A tyrosine in a loop near the target's C terminus stands out at this site, because the starting nanobody meets it with both CDR1 and its framework. The target is the glutathione-dependent formaldehyde-activating protein of Tieghemostelium lacteum. Every structure and outcome here is a computed view of the interface, with no experiment behind it.

Target sequence: MFEIHFNKHLLQTFKMSTTEDQQKQQLKTYNGSCHCKAITYEAEMDLSQGTGKCNCSICFKSRNWIAFIKDVNQFKLLTGKEMLGNYQFGKKTCTHHFCKACGVRVYLYGNMGNFDFICLNVPTIDNLSQKEFSELTIKCSNGASDDFYNQPEFFSHL

Starting nanobody: QVQLQESGGGLVQPGGSLRLSCAASGSIRKFPFIGWYRQDPGKGRELVALIFGFFGVFYAGSVKGRFTISRDNAKNTVYLEMSSLKPEDTAVYYCNAGHSVSAADETEFWGQGTQVTVSS

This is the structural model for those sequences.
């Protein structure tokens, strides 16, 4: 089931990622938090655009399941700025934010020179049911092999 | 370490079309972000179109519906198809490949730019 759905979705999504964004986008408001609720946020995004997982070491060890926010103004931290932990490595272009109290990863902030972006940790969204989470499209990338456009051979454990 | 080279610019009349190409000297699959920027003289570079890995594409509002970004991984080439061109689209267009999240020492890479002029 996942293999058939995943293969169809990969082909459909590649086609949709080059043309669908020219058609329309439907933003919805989501509210989220870490486990202890010290950190809360509001985000406007279109989850039908897809979500992602990656086998690179930081994503695998942190169990990241992310949604990409193109315009950082669509994300608003409501409470708990002082409880945000920060982790950076390498060139420090990305800051991984987690709750210092409960350890939950909330979001990543990235700066790519002429723009910035947010990657939201999808499980921190509070106004989705388990059924709705299960229906989200998840694409796995092979970041361990520096390939962000193709699925890795082994991905069911991500 | 990656070199980017743009081509396809030129002079065109309003309403016309151009296709810009950006040839990379190496694999573009390792860049989660790759796209096109443009610059008026004396101003900063403006994002025109961006590919976000497999998540999708972004277009600046001023070009949405008129420009299409695409890529050919086998040729290591990114394209910008421009149609319904306006005098306001006149600029130097730059290709950019953004940071690899798995290669902590890599930064962004820019091409030399290609001039697009839409006659008024």
């Amino acid at each position: 089931m996942f293999e058939i759905h995943f293969n169809k979705h990969l082909l459909q999504t590649f086609k949709m990622s080059t043309t669908e964004d020219q058609q329309k986008q439907q933003l919805k408001t989501y509210n989220g938090s870490c486990h202890c609720k010290a950190i809360t946020y509001e985000a406007e995004m279109d989850l039908s655009q897809g979500t992602g997982k990656c086998n690179c070491s930081i994503c695998f060890k942190s169990r990241n399941w992310i949604a990409f926010i193109k315009d950082v103004n669509q994300f608003k931290l409501l409470t708990g700025k002082e409880m945000l932990g920060n982790y950076q490595f390498g060139k420090k272009t990305c800051t991984h934010h987690f709750c210092k109290a409960c350890g939950v990863r909330v979001y990543l902030y990235g700066n790519m020179g002429n723009f910035d972006f947010i990657c939201l940790n999808v499980p921190t969204i509070d106004n989705l049911s388990q059924k709705e989470f299960s229906e989200l499209t998840i694409k796995c990338s092979n970041g361990a092999s520096d390939d962000f456009y193709n699925q890795p051979e082994f991905f069911s454990h991500l | 370490q990656v070199q980017l080279q743009e081509s396809g610019g030129g002079l065109v009349q309003p309403g016309g079309s151009l296709r810009l190409s950006c040839a990379a000297s190496g694999s573009i699959r390792k860049f989660p972000f790759i796209g096109w920027y443009r610059q008026d003289p004396g101003k900063g570079r403006e994002l025109v179109a961006l590919i976000f890995g497999f998540f999708g594409v972004f277009y600046a509002g001023s070009v949405k519906g008129r420009f299409t970004i695409s890529r050919d991984n086998a040729k290591n080439t990114v394209y910008l198809e421009m149609s319904s061109l306006k005098p306001e689209d006149t600029a130097v267009y730059y290709c950019n490949a953004g940071h690899s999240v798995s290669a902590a020492d890599e930064t962004e890479f820019w091409g030399q730019g290609t001039q697009v002029t839409v006659s008024s």

Numbering runs sequentially along each chain, without an antibody scheme. That tyrosine is Tyr149, in a loop with Asp146, Asp147 and Phe148. The target also offers a hydrophobic patch of Phe68, Met112, Phe115 and Phe117, covered by the binder's Phe33. Mutations are always in the binder, and each variant is compared with the baseline, the best design so far.

We begin with Arg29Ser + Glu108Asn. Arg29 in CDR1 touches the target's Asp147, Phe148 and Tyr149, forming a salt bridge with the aspartate, while Glu108 in CDR3 has no stable partner. Per the model, the pair probably impairs recognition. No reliable pose emerges. Losing the long arginine may matter, but the mutations cannot be separated.

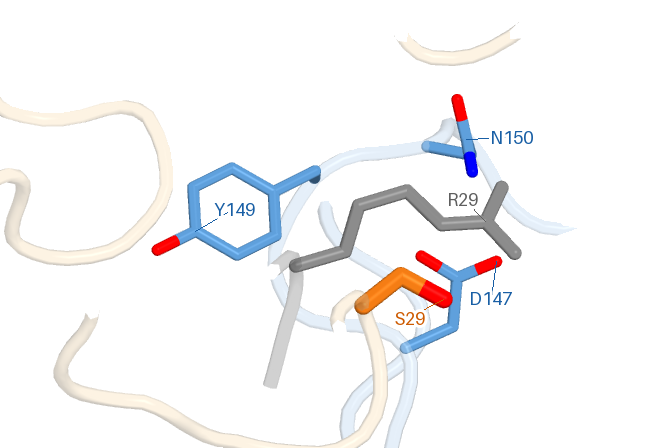
Arg29Ser near Asp147 and Tyr149, with the old side chain gray, the new one orange and target residues blue. In every panel, a dashed line is a polar contact in that particular model; the text counts only contacts that most of the models share.

Phe54Gln replaces a CDR2 ring lying against the target's Gly52 and Lys139 to Ser141. As modeled, it appears to leave binding unaffected, and the baseline stays. The glutamine keeps a backbone hydrogen bond to Lys139 and adds hydrogen bonds with Cys140, Ser141 and Phe148, so polar contacts seem able to replace the ring.

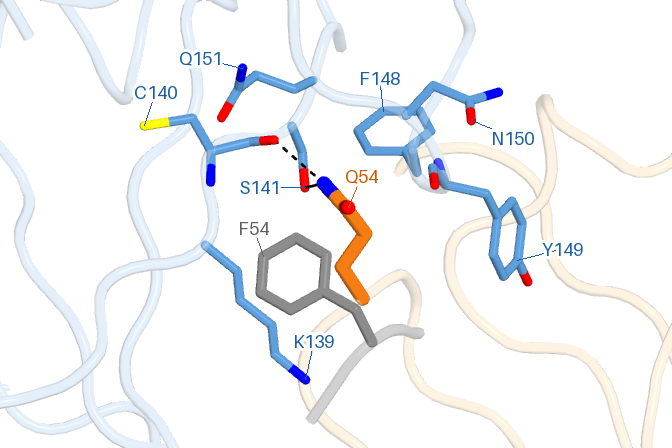
Phe54Gln with the target's Lys139, Cys140, Ser141 and Phe148.

In Ile51Leu + Gly53Gln + Val57Ile + Ser102Gly, the old Val57 rests on the target's Asp21, while the other three only graze the Tyr149 loop. The resulting binder is predicted to grip less firmly. It has no dependable pose, so crowding by Gln53 is only a guess.

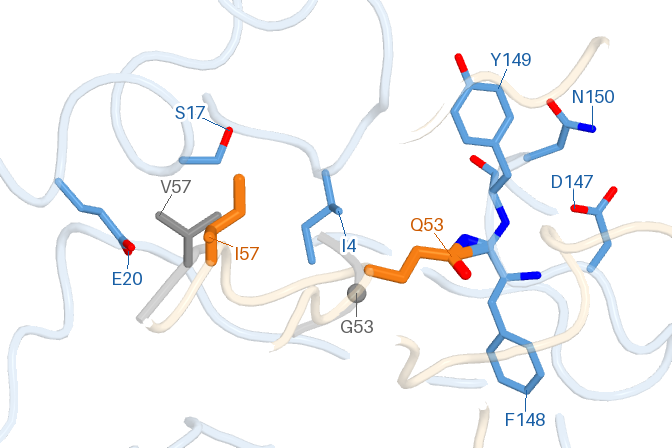
Gly53Gln and Val57Ile with the target's Ser17, Glu20, Phe148 and Tyr149.

Ala104Gln lengthens a CDR3 residue with no consistent target contact. The model suggests that it enhances recognition, and it becomes the baseline. The pose shifts and the glutamine brushes the target's Phe89, Gly90 and Lys91. Its reach may help, though such light contacts explain little.

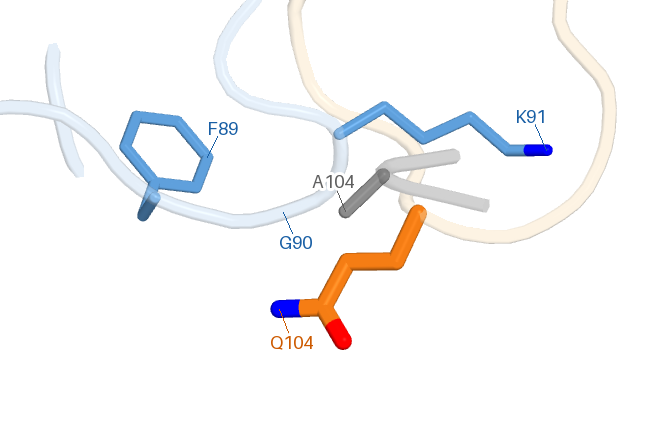
Ala104Gln beside the target's Phe89, Gly90 and Lys91.

Val57Ser alters a CDR2 residue that now just skims the target's Thr19. Modeled binding appears unchanged, and the mutation is not kept. In a shifted pose, the serine hydrogen-bonds to Asp21, while the binder's Glu108 loses its bond to Asn114, perhaps an even trade.

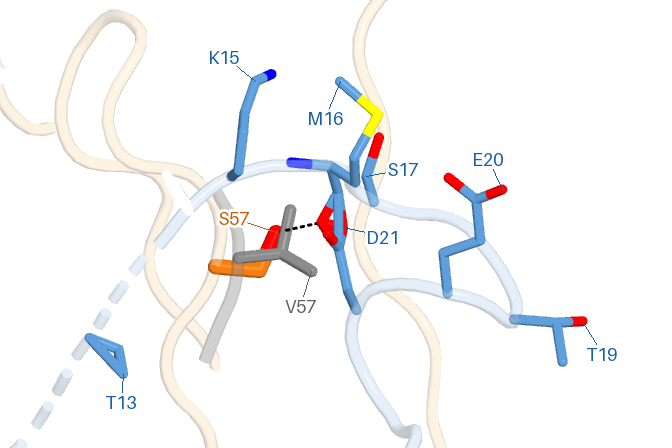
Val57Ser near the target's Thr19 and Asp21.

Glu106Tyr replaces a CDR3 carboxylate in faint contact with the target's Lys91. This binder is expected to grip more firmly and takes over as baseline. The pose moves, and the tyrosine settles on Met112 as the binder's His99 leaves it. A ring plausibly suits methionine's nonpolar surface better than a charge would.

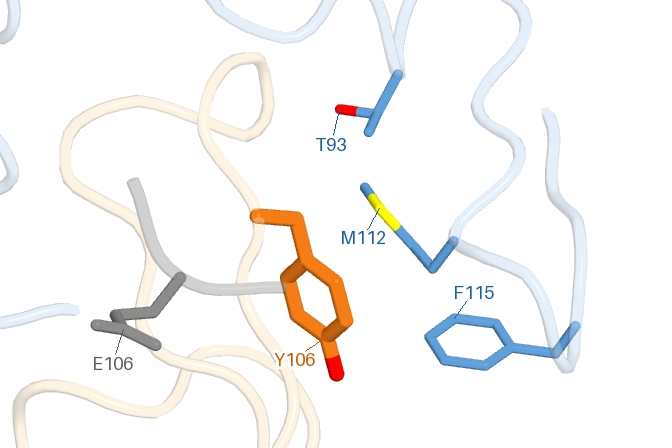
Glu106Tyr with the target's Thr93, Met112 and Phe115, the old binder laid onto the new pose.

Phe52Asp + Ser102Gly changes a CDR2 ring resting on the target's Phe68 and a CDR3 serine grazing Phe89. Per the model, recognition probably suffers severely. Asp52 forms a salt bridge with Lys70, which likely repays little of the lost aromatic packing, although the glycine may share responsibility.

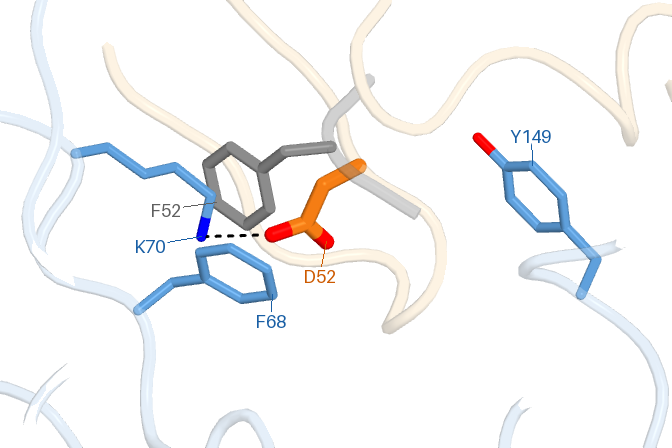
Phe52Asp with the target's Phe68 and Lys70.

Next comes Lys30Thr + Phe33Leu + Ile51Leu + Tyr59Arg. Lys30 lies on the target's Asp146, Phe33 covers the hydrophobic patch, Ile51 skims Tyr149, and Tyr59 has no regular contact. Modeled binding appears greatly impaired. There is no trustworthy pose to inspect, but shrinking the well-surrounded Phe33 is my leading suspect.

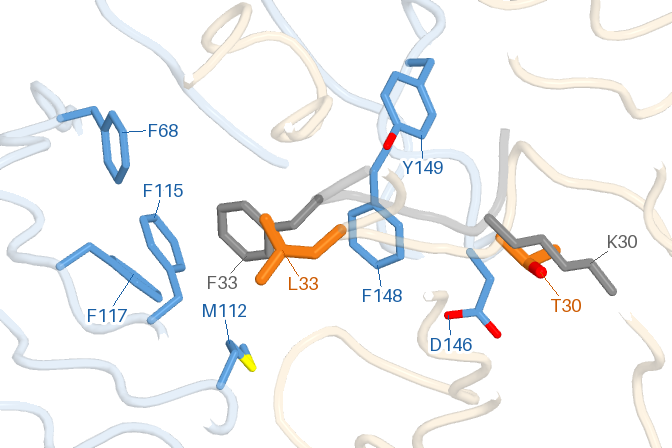
Phe33Leu and Lys30Thr with the target's Phe68, Met112, Phe115, Phe117 and Asp146.

Ile34Thr + Phe55Tyr + Ser100Thr + Gln104Asn spans all three CDRs. Ile34 and Ser100 lightly touch the Tyr149 loop, Phe55 sits on the target's Thr51, Gly52, Ile66 and Phe68, and Gln104 now reaches Phe89, Lys91 and Cys94. The predicted grip is weaker. In the shifted pose, Tyr55 misses Thr51, Asn104 misses Cys94, and Phe33 leaves Phe68, suggesting several small losses with no single culprit.

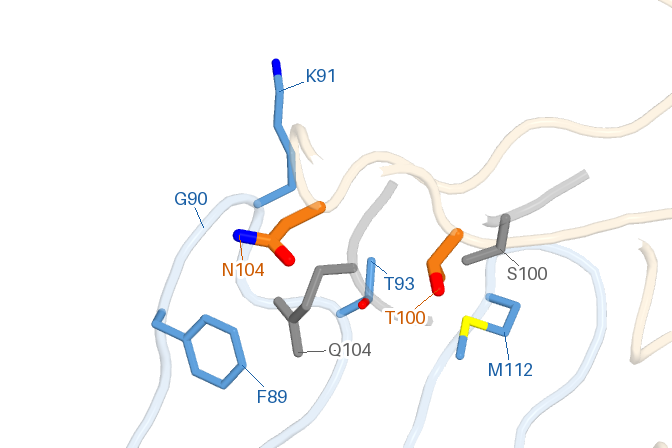
Gln104Asn and Ser100Thr with the target's Phe89, Gly90 and Lys91, the old binder laid onto the new pose.

In Lys30Arg + Phe54Pro + Phe58Trp + Gly98Ile, the outgoing Lys30 touches the target's Asp146, Phe54 covers Gly52 and Lys139 to Ser141, Phe58 lies on Lys70, and Gly98 in CDR3 has no steady partner. According to the model, recognition probably improves greatly, and all four enter the baseline. Ile98 packs against Met112 and Phe115, and the binder's framework Leu47 also reaches Phe115. Trp58 keeps Lys70 and adds a hydrogen bond to Asp71, which a phenyl ring cannot make. Pro54 retains Lys139, while Arg30 only grazes the loop around Asp146. Fuller coverage of the hydrophobic patch is an attractive explanation, but no mutation is isolated.

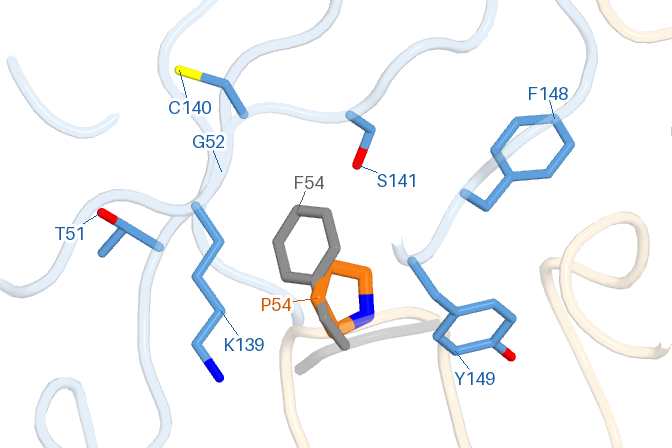
Phe54Pro with the target's Gly52, Lys139, Cys140 and Ser141.

Pro32Leu + Gly53Ala changes a CDR1 proline on the target's Phe148 and a CDR2 glycine just brushing Phe148 and Tyr149. Modeled binding appears enhanced, and both are carried forward. Leu32 keeps Phe148, Ala53 packs against both rings, and the binder's Phe52 gains Ile66 and Cys119. The pair probably fits the surface more snugly. Arg29 loses its salt bridge, so that bond seems dispensable here.

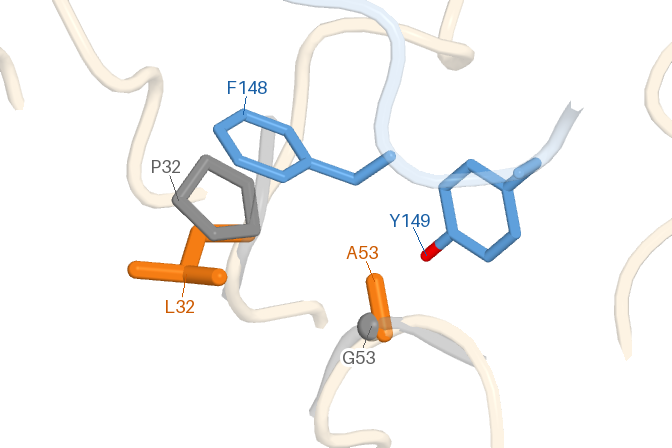
Gly53Ala and Pro32Leu against the target's Phe148 and Tyr149.

Tyr106Glu restores the original residue in place of a ring now lying on the target's Thr93 and Met112. The binder is predicted to grip far less firmly. The glutamate turns to Phe89, Gly90 and the Lys91 backbone, the pose shifts, and Phe33 loses Phe68 and Phe115. Together with the forward mutation, this suggests that the tyrosine helps seat the binder on the patch.

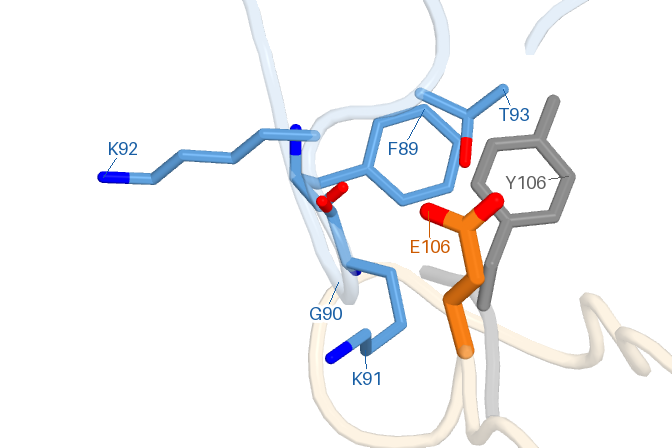
Tyr106Glu with the target's Phe89, Gly90, Lys91 and Thr93, the old binder laid onto the new pose.

Asp105Asn neutralizes a CDR3 residue resting against the target's Lys91. Per the model, recognition probably remains intact, and the baseline stands. Asparagine makes the same contact, so the charge seems to add little.

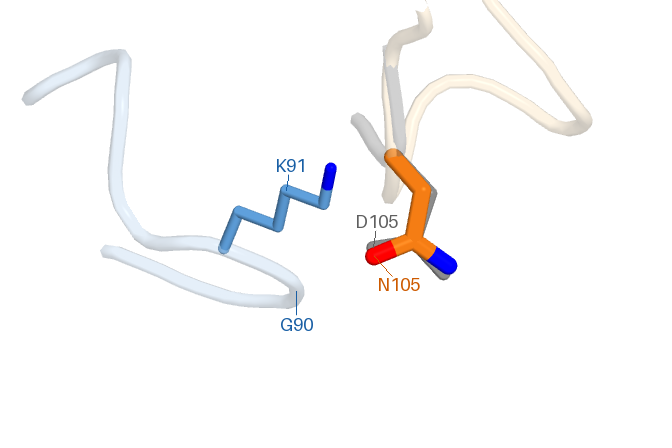
Asp105Asn beside the target's Gly90 and Lys91.

With Phe52Val + Pro54Thr, the outgoing ring touches the target's Ile66, Phe68 and Cys119, and the proline touches Lys139 and Tyr149. In the model, binding appears sharply impaired. Thr54 keeps both partners, but Val52 retains only Phe68. That points toward the missing ring, though losing proline's rigidity could contribute.

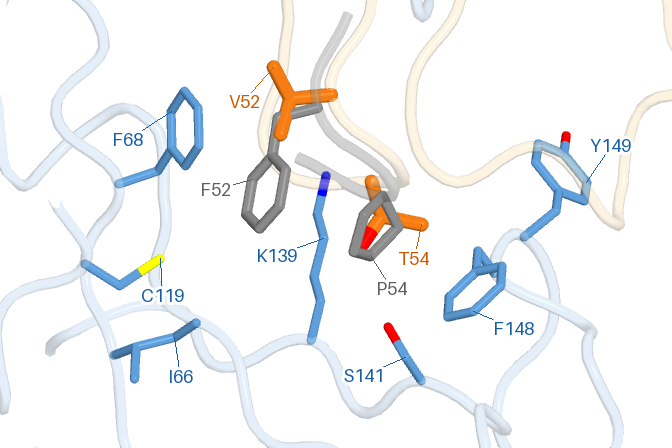
Pro54Thr and Phe52Val with the target's Ile66, Phe68, Cys119, Lys139 and Tyr149.

Ala103Tyr enlarges a CDR3 residue that skims the target's Phe89. The expected grip is about as firm, so alanine stays. The tyrosine reaches Cys59 and Cys94 and makes a backbone hydrogen bond with Thr93, while the binder's Ser100 leaves Phe148. Added contact evidently need not mean a predicted gain.

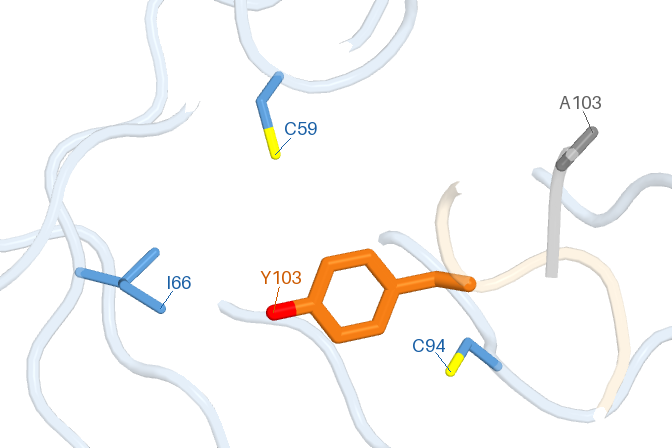
Ala103Tyr with the target's Cys59, Ile66 and Cys94, the old binder laid onto the new pose.

Phe33Val + Ala53Val changes the ring on the hydrophobic patch and the methyl against the target's Phe148 and Tyr149. The model indicates that recognition is probably much worse. Val33 loses Phe68 and Phe117, Val53 loses Tyr149, and the binder's Phe31 gives up its backbone hydrogen bond to Tyr149. Valine may be too small at one position, too bulky at the other, or both.

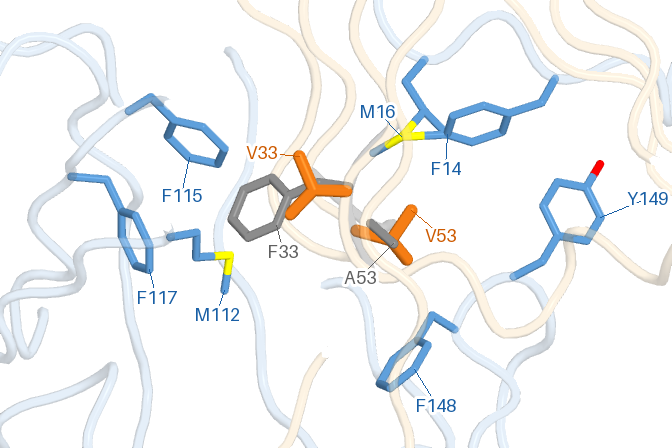
Phe33Val and Ala53Val with the target's Met112, Phe115, Phe117, Phe148 and Tyr149.

The best design therefore carries Lys30Arg + Pro32Leu + Gly53Ala + Phe54Pro + Phe58Trp + Gly98Ile + Ala104Gln + Glu106Tyr. It is predicted to bind far better than the starting nanobody, with a confidently modeled interface.

Final nanobody: QVQLQESGGGLVQPGGSLRLSCAASGSIRRFLFIGWYRQDPGKGRELVALIFAPFGVWYAGSVKGRFTISRDNAKNTVYLEMSSLKPEDTAVYYCNAIHSVSAQDYTEFWGQGTQVTVSS

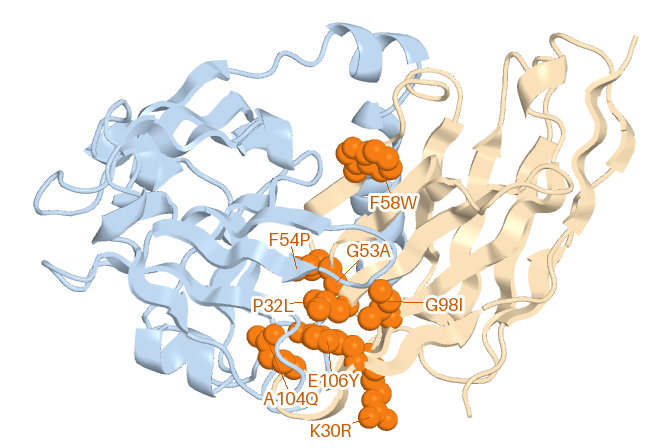
The final complex, with the target pale blue, the binder pale orange and side chains that differ from the start as orange spheres.

The predictions favor broad nonpolar coverage of the target's Phe68, Met112, Phe115 and Phe117. In the binder, that means aromatic rings at 33 and 52, an aliphatic side chain at 98 and, best supported by single mutations, tyrosine at 106. Against the target's Phe148 and Tyr149, they favor Leu32 paired with a small Ala53. At the edges, glutamine at 104 helps on its own, while tryptophan at 58, beside the target's Lys70 and Asp71, is favored as part of a group. Positions 57, 103 and 105 each tolerate the single mutation tried, and 54 needs no aromatic ring.

The changes to avoid are glutamate at 106 and, less certainly because they always came with other mutations, smaller side chains at 33 or 52 and anything larger than alanine at 53. In these models, a new salt bridge or hydrogen bond does not make up for lost hydrophobic packing at the center of the site.